The target is a MarR family winged helix-turn-helix transcriptional regulator from Faecalicatena.

Target sequence: MEKKEIPEWIRHMEMIESIRLFSNLYTQKTPKGAFCTAQEVDALFRIELGHGSLSPYELSRQMGVSKPLVSRLLESLTEKALVEKKASESDRRSYRLDLTVKGRETLESTYYYFIEPLERLEKKLGKDQCSELLRLIALANTKNDSKQD

Starting minibinder sequence: NPLSNEELLRILERRLERLERRLRELNRRMEAGEEDPEELDAAFFNVVVQIMAVHFRMARVRREMAQ

Predicted starting complex, target first:
């Protein structure tokens, strides 16, 4: 029995749906109404890396942002109960930053929100096939000279 | 093994430096206020998550070297 040829527009519709399903399963977008902005998450991570020793000054230098911006970030993070201040052992006018338990949980959940689908993809395909998929995606994303036809 | 753990750490450190520079540039663009904040925030999340992943990988390699 001869195989009936599938109309091209149906094949293209199937491709569109496959791409949408893949995106839904394996990628995340920045969640609307996220509890923290990306700058706030960056600050949380740097405070965690400091292991309770990071000052607001060091935070501003690591982030490459102004001191007033860091002050606003820290006010927001403190109001959200994500960071706490600890007195310096030798300098009463300075303080160090540490994450609260909630702050650490927020940082971890943010990381897993973005990374977990990608870990599932690699587990499903294996490293070789995942690398080839990413290579093909990168090739498709390359900007060429115009394709006007 | 084609790469030693020391070579891998140096590669990860260079990648971290590039990501850190990109993050600082994104911060300057946000403070400038000339672009769509939602697009900048999405790009910022992408870079922050990559920085976190590099740090986790470096920590794992260092633990393996200590065994």

All structures and outcomes described here were computed, and no affinity was measured.

Each variant was made from the template, the best binder up to that point. The edit V49→R replaced a valine on binder helix 2 that packed against target Y111, F114 and I115. After this edit, the binder showed a large predicted loss in affinity relative to the template. No reliable pose emerged, probably because a long, charged side chain was ill suited to this hydrophobic patch. The valine was kept.

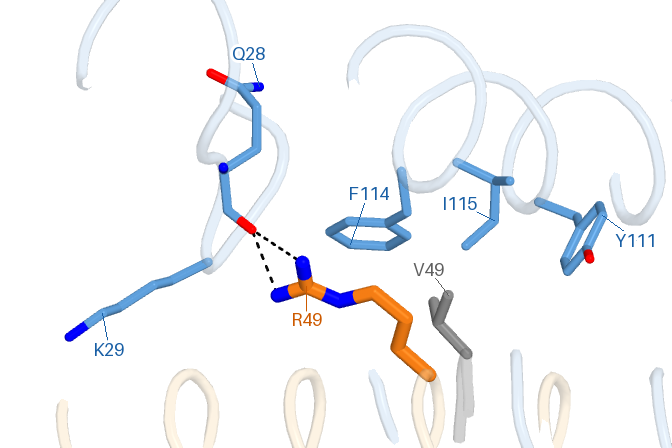
V49→R near target Y111, F114 and I115, with the old side chain in gray, the new one in orange and target residues in blue. Only one of the repeated predictions is pictured each time, with dashes for its possible hydrogen bonds; a bond that most other predictions lack is treated as absent in the text.

F56→E changed a ring farther along helix 2 that rested on target Y111. In this binder, the edit did not appreciably alter predicted binding. The glutamate made no lasting contact, which suggested that the ring had contributed little. The template was unchanged.

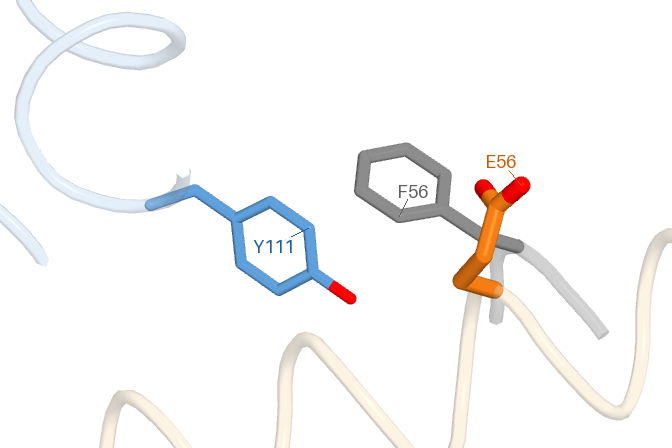
F56→E beside target Y111.

V48→A shortened a helix 2 residue that packed on target V41 and D42. Per the model, binding moved sharply downward, and the edit was dropped. The complex could not be modelled with confidence. Removing the valine's methyl groups probably left a gap against the target helix.

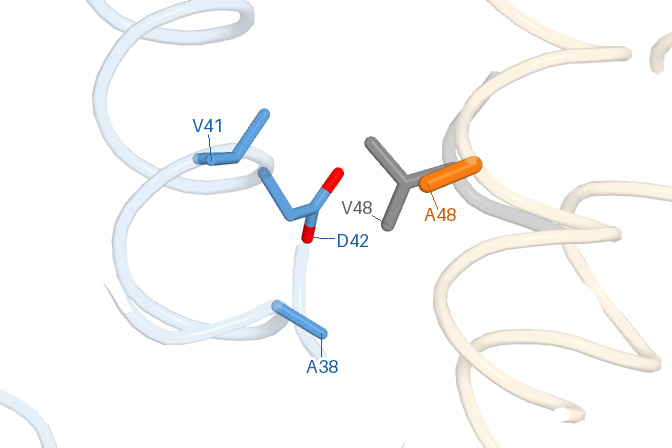
V48→A with target A38, V41 and D42.

M52→L + H55→W altered neighbouring turns of helix 2. The methionine had touched target F45, L107 and Y111, and the histidine target F45 and L49. Bearing these edits, the binder was predicted to bind much less strongly, and neither was kept. No dependable pose was found. Branched leucine may have fitted worse than flexible methionine, or tryptophan may have been too large, but the effects could not be separated.

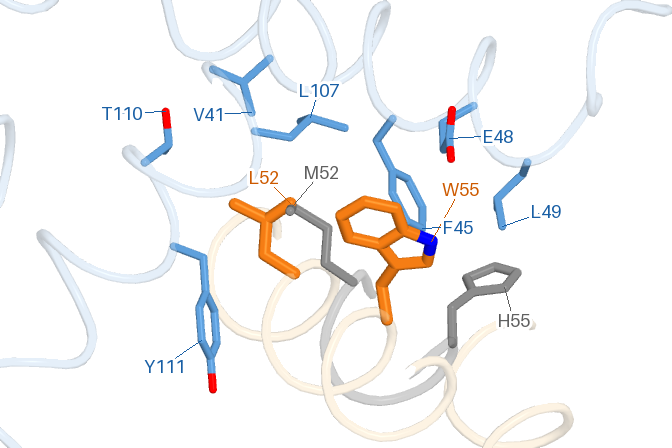
M52→L + H55→W among target F45, L49, L107 and Y111.

R24→L + E31→S lay on helix 1, where the arginine packed on target G64 and the glutamate hydrogen-bonded to target S66 and packed on L69. Under these edits, the predicted interface became weaker, so the template stood. Leucine still met G64, while serine only grazed L69 and made no bond to S66. Either the lost reach or the removal of the arginine could have been responsible.

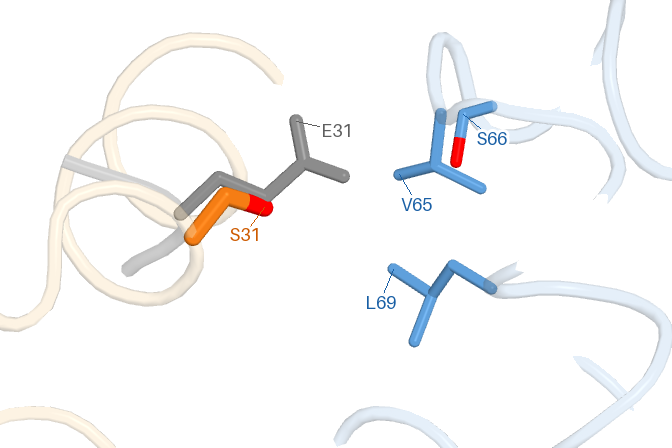
E31→S near target V65, S66 and L69.

F45→P + V49→A returned to helix 2. The binder's F45 sat among target T30, T37, A38, V41, T110 and F114, next to the patch covered by binder V49. With these edits in place, predicted binding fell steeply, and both were discarded. The pose became uncertain. Both edits removed hydrophobic bulk, and proline, lacking a backbone NH, may also have distorted the helix.

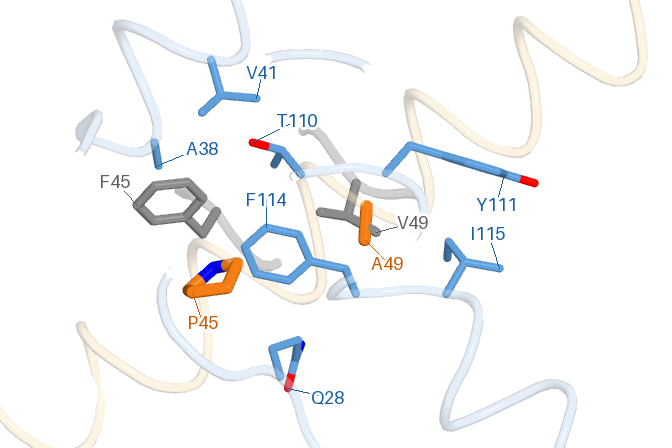
F45→P + V49→A with target A38, V41, T110, Y111 and F114.

F45→W + V54→T enlarged the same ring and replaced a helix 2 valine that had no regular contact with the target. After these edits, the binder showed a predicted gain in affinity and became the template. Tryptophan kept the phenylalanine's partners and also reached target P31, while threonine stayed clear of the target. Elsewhere, binder M52 gained target V41, although binder M30, D41 and V49 lost contacts. Fuller packing by the indole was the likelier cause, but neither edit was tested alone.

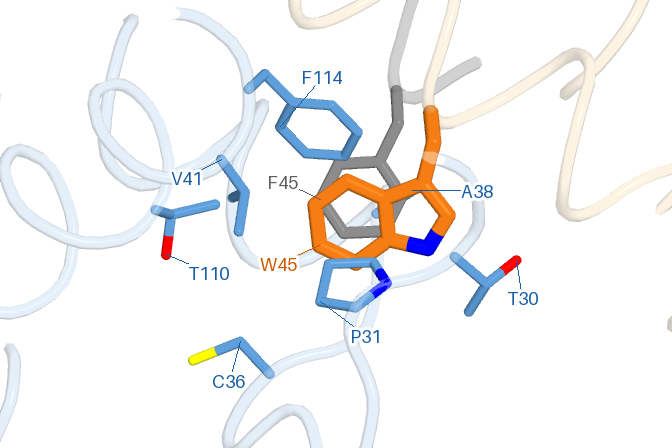
F45→W among target T30, P31, A38, V41, T110 and F114.

W45→K replaced that tryptophan, which spanned the pocket from target T30 and P31 to T110 and F114. In this binder, the edit greatly reduced predicted binding, and tryptophan was retained. The variant had no trustworthy pose. Lysine presumably could not cover the surface of a broad ring, and it brought a charge into largely nonpolar surroundings.

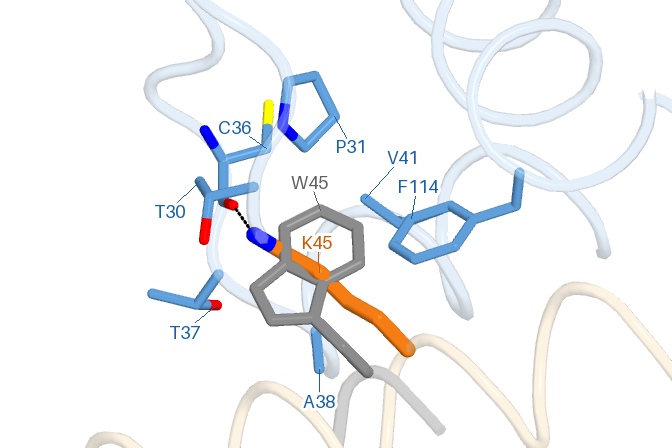
W45→K with target T30, P31, A38, V41 and F114.

I51→Y changed a helix 2 residue that only brushed target F45 and R46. Per the model, binding moved upward, and this variant became the template. Tyrosine packed on both residues and hydrogen-bonded to R46, so its longer, aromatic side chain probably filled space that isoleucine had left open. On helix 1, binder R24 gained a bond to the backbone of target R61, and binder N27 gained contacts with target D42 and M63. Binder M52 lost touch with target Y111.

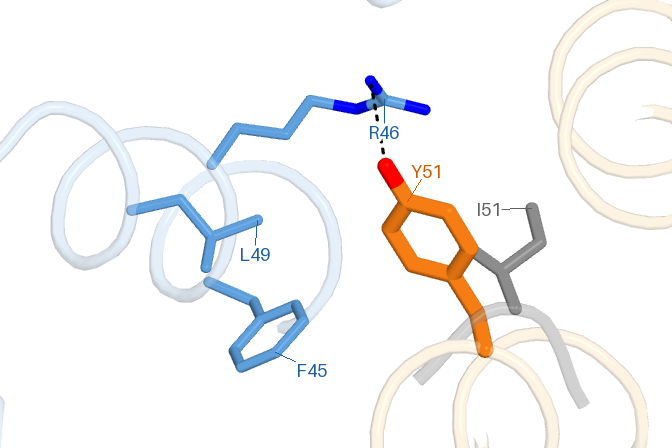
I51→Y beside target F45, R46 and L49.

E31→K reversed the charge of a helix 1 residue that bonded to the side chain and backbone of target S66 and packed on L69. Bearing this edit, the binder was predicted to bind less strongly, and it was set aside. Lysine scarcely met S66, and binder N27 lost its hold on target M63. New packing elsewhere, including on target Y111, did not compensate. A long, positive side chain may have been unwelcome at this edge of the site.

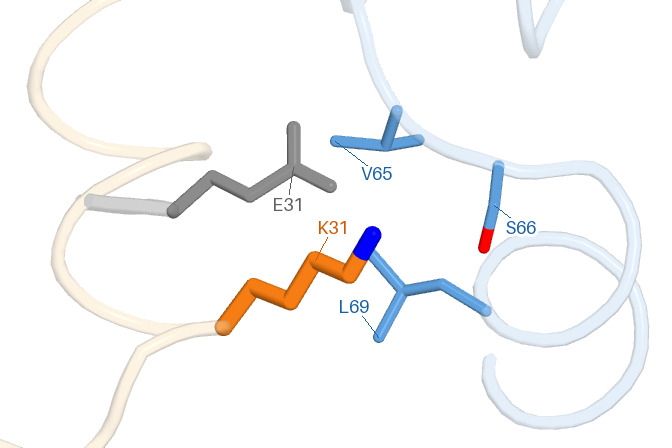
E31→K near target V65, S66 and L69.

R24→Y + D41→P changed residues that both bonded to the target's backbone: the helix 1 arginine at R61 and Q62, and the helix 2 aspartate at A38. Under these edits, the predicted interface became far weaker, and neither was adopted. No convincing pose remained. Tyrosine could hardly have reproduced the arginine's bonding to backbone carbonyls, and proline had no polar side chain to offer, so either might have contributed.

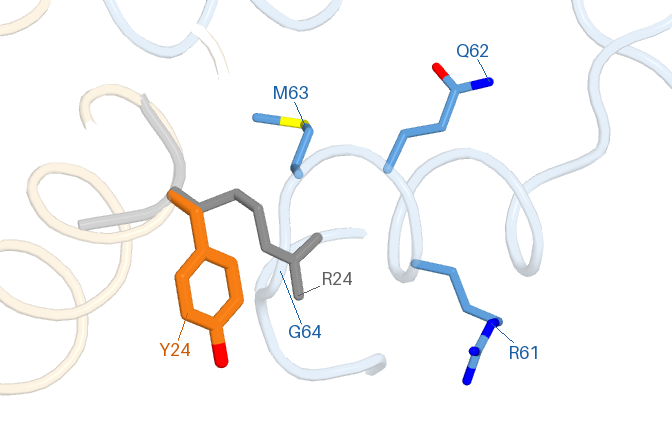
R24→Y laid onto the template's pose, with target R61, Q62, M63 and G64.

D41→P + F44→V paired the same proline with an edit to a helix 2 ring that packed on target A38, Q39 and D42. With these edits in place, predicted binding fell, and the template was kept. Proline barely reached A38, and valine retained only A38, while contacts shifted along helix 1. The lost bond and the smaller side chain were both plausible causes. Because this variant still had a pose, proline alone seemed unlikely to explain the preceding, larger loss.

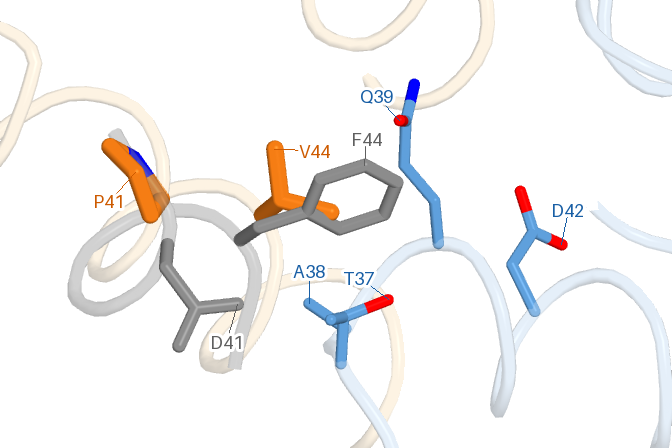
D41→P + F44→V with target T37, A38, Q39 and D42.

E31→I + A42→L replaced the glutamate bonded to target S66 and a helix 2 alanine that lightly touched target T30. After these edits, the binder showed a predicted loss in affinity, and neither was carried forward. Isoleucine packed on target V65 and L69 without bonding to S66, and leucine came no closer to T30. Binder D41 also lost its bond to target A38. Hydrophobic packing at position 31 apparently did not offset these changes.

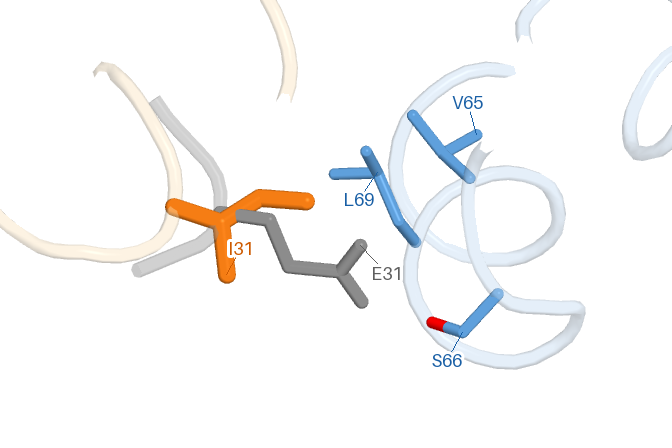
E31→I against target V65, S66 and L69.

E38→D shortened a helix 2 residue that made only glancing contact with target K32. In this binder, the edit left predicted binding essentially unaltered, and the template stayed. Aspartate had no persistent partner, suggesting that this peripheral pairing of charges mattered little.

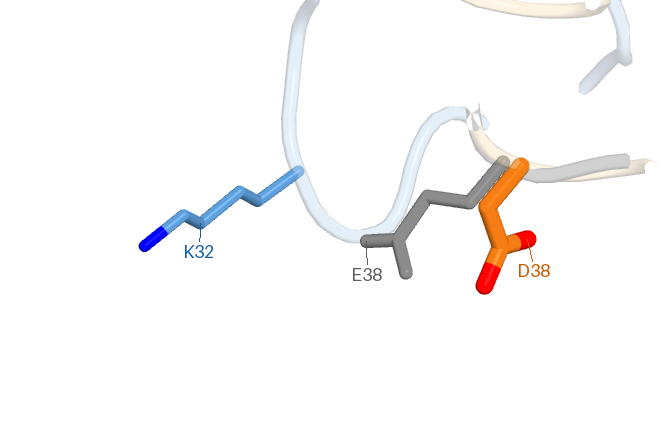
E38→D near target K32.

N27→V + Y51→F removed polar groups from both helices. The asparagine had bonded to target Q39, D42 and the backbone of M63 and packed on M63 and V65, while the tyrosine had bonded to target R46. Per the model, binding moved neither up nor down, and the edits were not kept. Valine touched only V65, phenylalanine still packed on target F45 and R46, and binder E31 lost its contacts with target S66 and L69. These hydrogen bonds therefore seemed dispensable, and the earlier gain at position 51 probably owed more to the ring than to its hydroxyl.

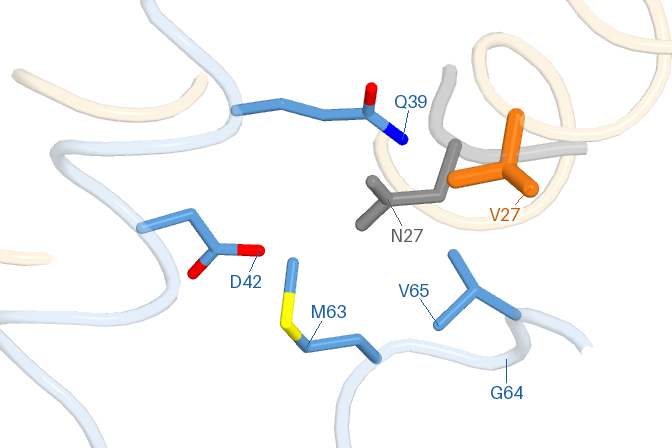
N27→V with target Q39, D42, M63 and V65.

A42→L + A53→L enlarged helix 2 alanines that just reached target T30 and I115, respectively. Bearing these edits, the binder was predicted to bind with about the same strength, so the template was unchanged. L42 packed on target T30 and L53 on target Y111, yet the added contacts brought no evident benefit. The tolerance of L42 here hinted that E31→I had caused the earlier loss.

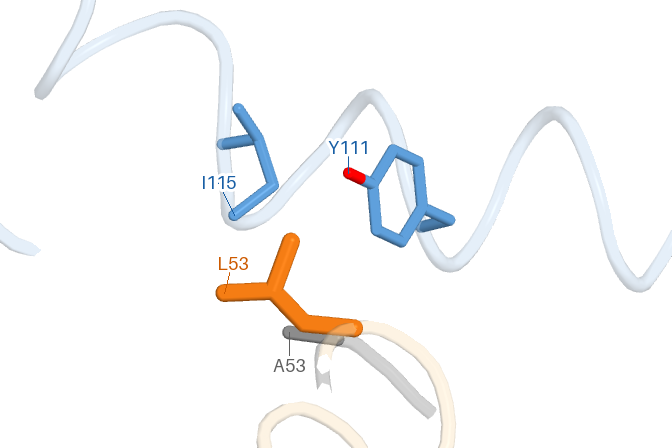
A53→L near target Y111 and I115.

F44→Y + V48→L changed residues a turn apart on helix 2. The phenylalanine lay on target A38, Q39 and D42, and the valine on target V41 and D42. Under these edits, the predicted interface became stronger, and the variant became the template. Tyrosine kept the ring's packing and added a hydrogen bond to D42, while leucine extended to A38. Binder M52 regained target Y111, and binder N27 lost target D42 and M63. Closer coverage of this target helix would fit the gain, and also the loss with V48→A, although credit could not be divided between the edits.

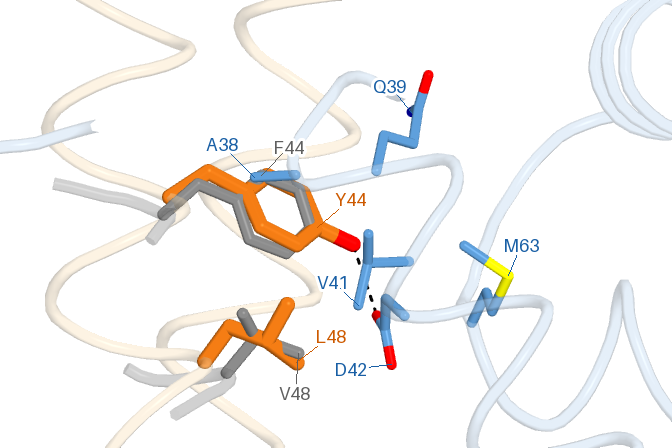
F44→Y + V48→L against target A38, Q39, V41 and D42.

Y44→N + F56→V replaced that tyrosine, bonded to target D42, and the helix 2 ring now resting on target F45 and Y111. With these edits in place, predicted binding fell, and both rings were retained. Asparagine touched only target A38, and valine hardly met Y111. Since position 56 had tolerated glutamate in an earlier template, the loss more likely arose at position 44, where a polar group could not stand in for a ring.

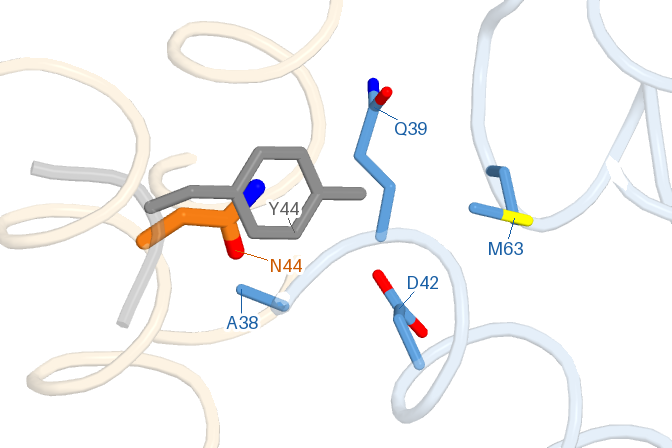
Y44→N with target A38, Q39 and D42.

E31→N changed the helix 1 glutamate that still bonded to target S66 and packed on L69. After this edit, the binder showed predicted parity in affinity with the template, which was kept. Asparagine made no stable contact, so the bond to S66 appeared unnecessary in this template. The contacts did not explain why asparagine was tolerated when variants carrying serine, lysine or isoleucine had fared worse.

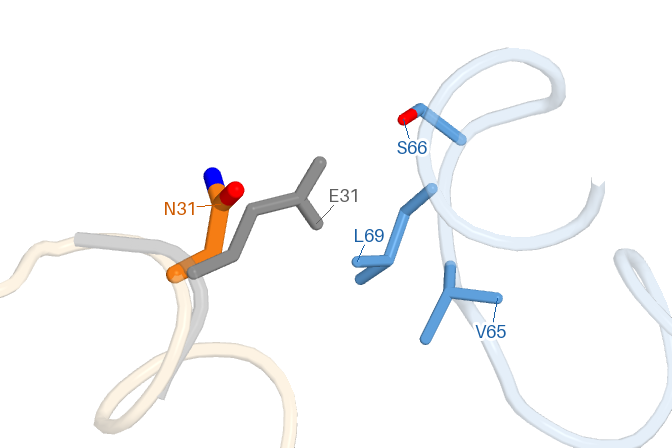
E31→N near target V65, S66 and L69.

The best design overall carried F44→Y + F45→W + V48→L + I51→Y + V54→T. It had a confidently modelled interface and was predicted to bind far better than the starting binder.

Final sequence: NPLSNEELLRILERRLERLERRLRELNRRMEAGEEDPEELDAAYWNVLVQYMATHFRMARVRREMAQ

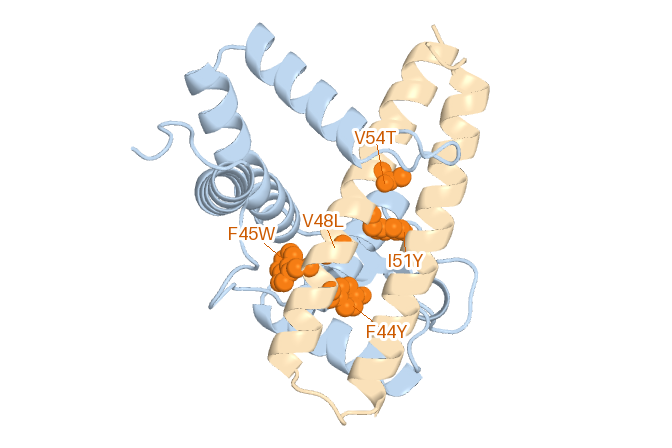
The final complex, with the target in pale blue, the binder in pale orange and the side chains that differ from the start as orange spheres.

Against this target, the predictions favored a well-filled, largely hydrophobic face on binder helix 2. They favored a large aromatic residue at position 45, in the pocket lined by target T30, P31, V41 and F114, and a nonpolar residue at 49 against target F114. A ring at 44 and an aliphatic residue larger than alanine at 48 suited the target stretch from A38 to D42, and a ring at 51 suited target F45 and R46. Binder M52 and H55, also against target F45, were best left as they were, though they were only changed together.

On helix 1, the predictions supported keeping R24, which reached the target's backbone, and glutamate or asparagine at 31. Binder positions 27, 38, 42, 53 and 56 appeared more forgiving. The changes to avoid were positive charge at 31, 45 or 49, smaller side chains at 44 or 48 and, on less direct evidence, proline at 41 or 45.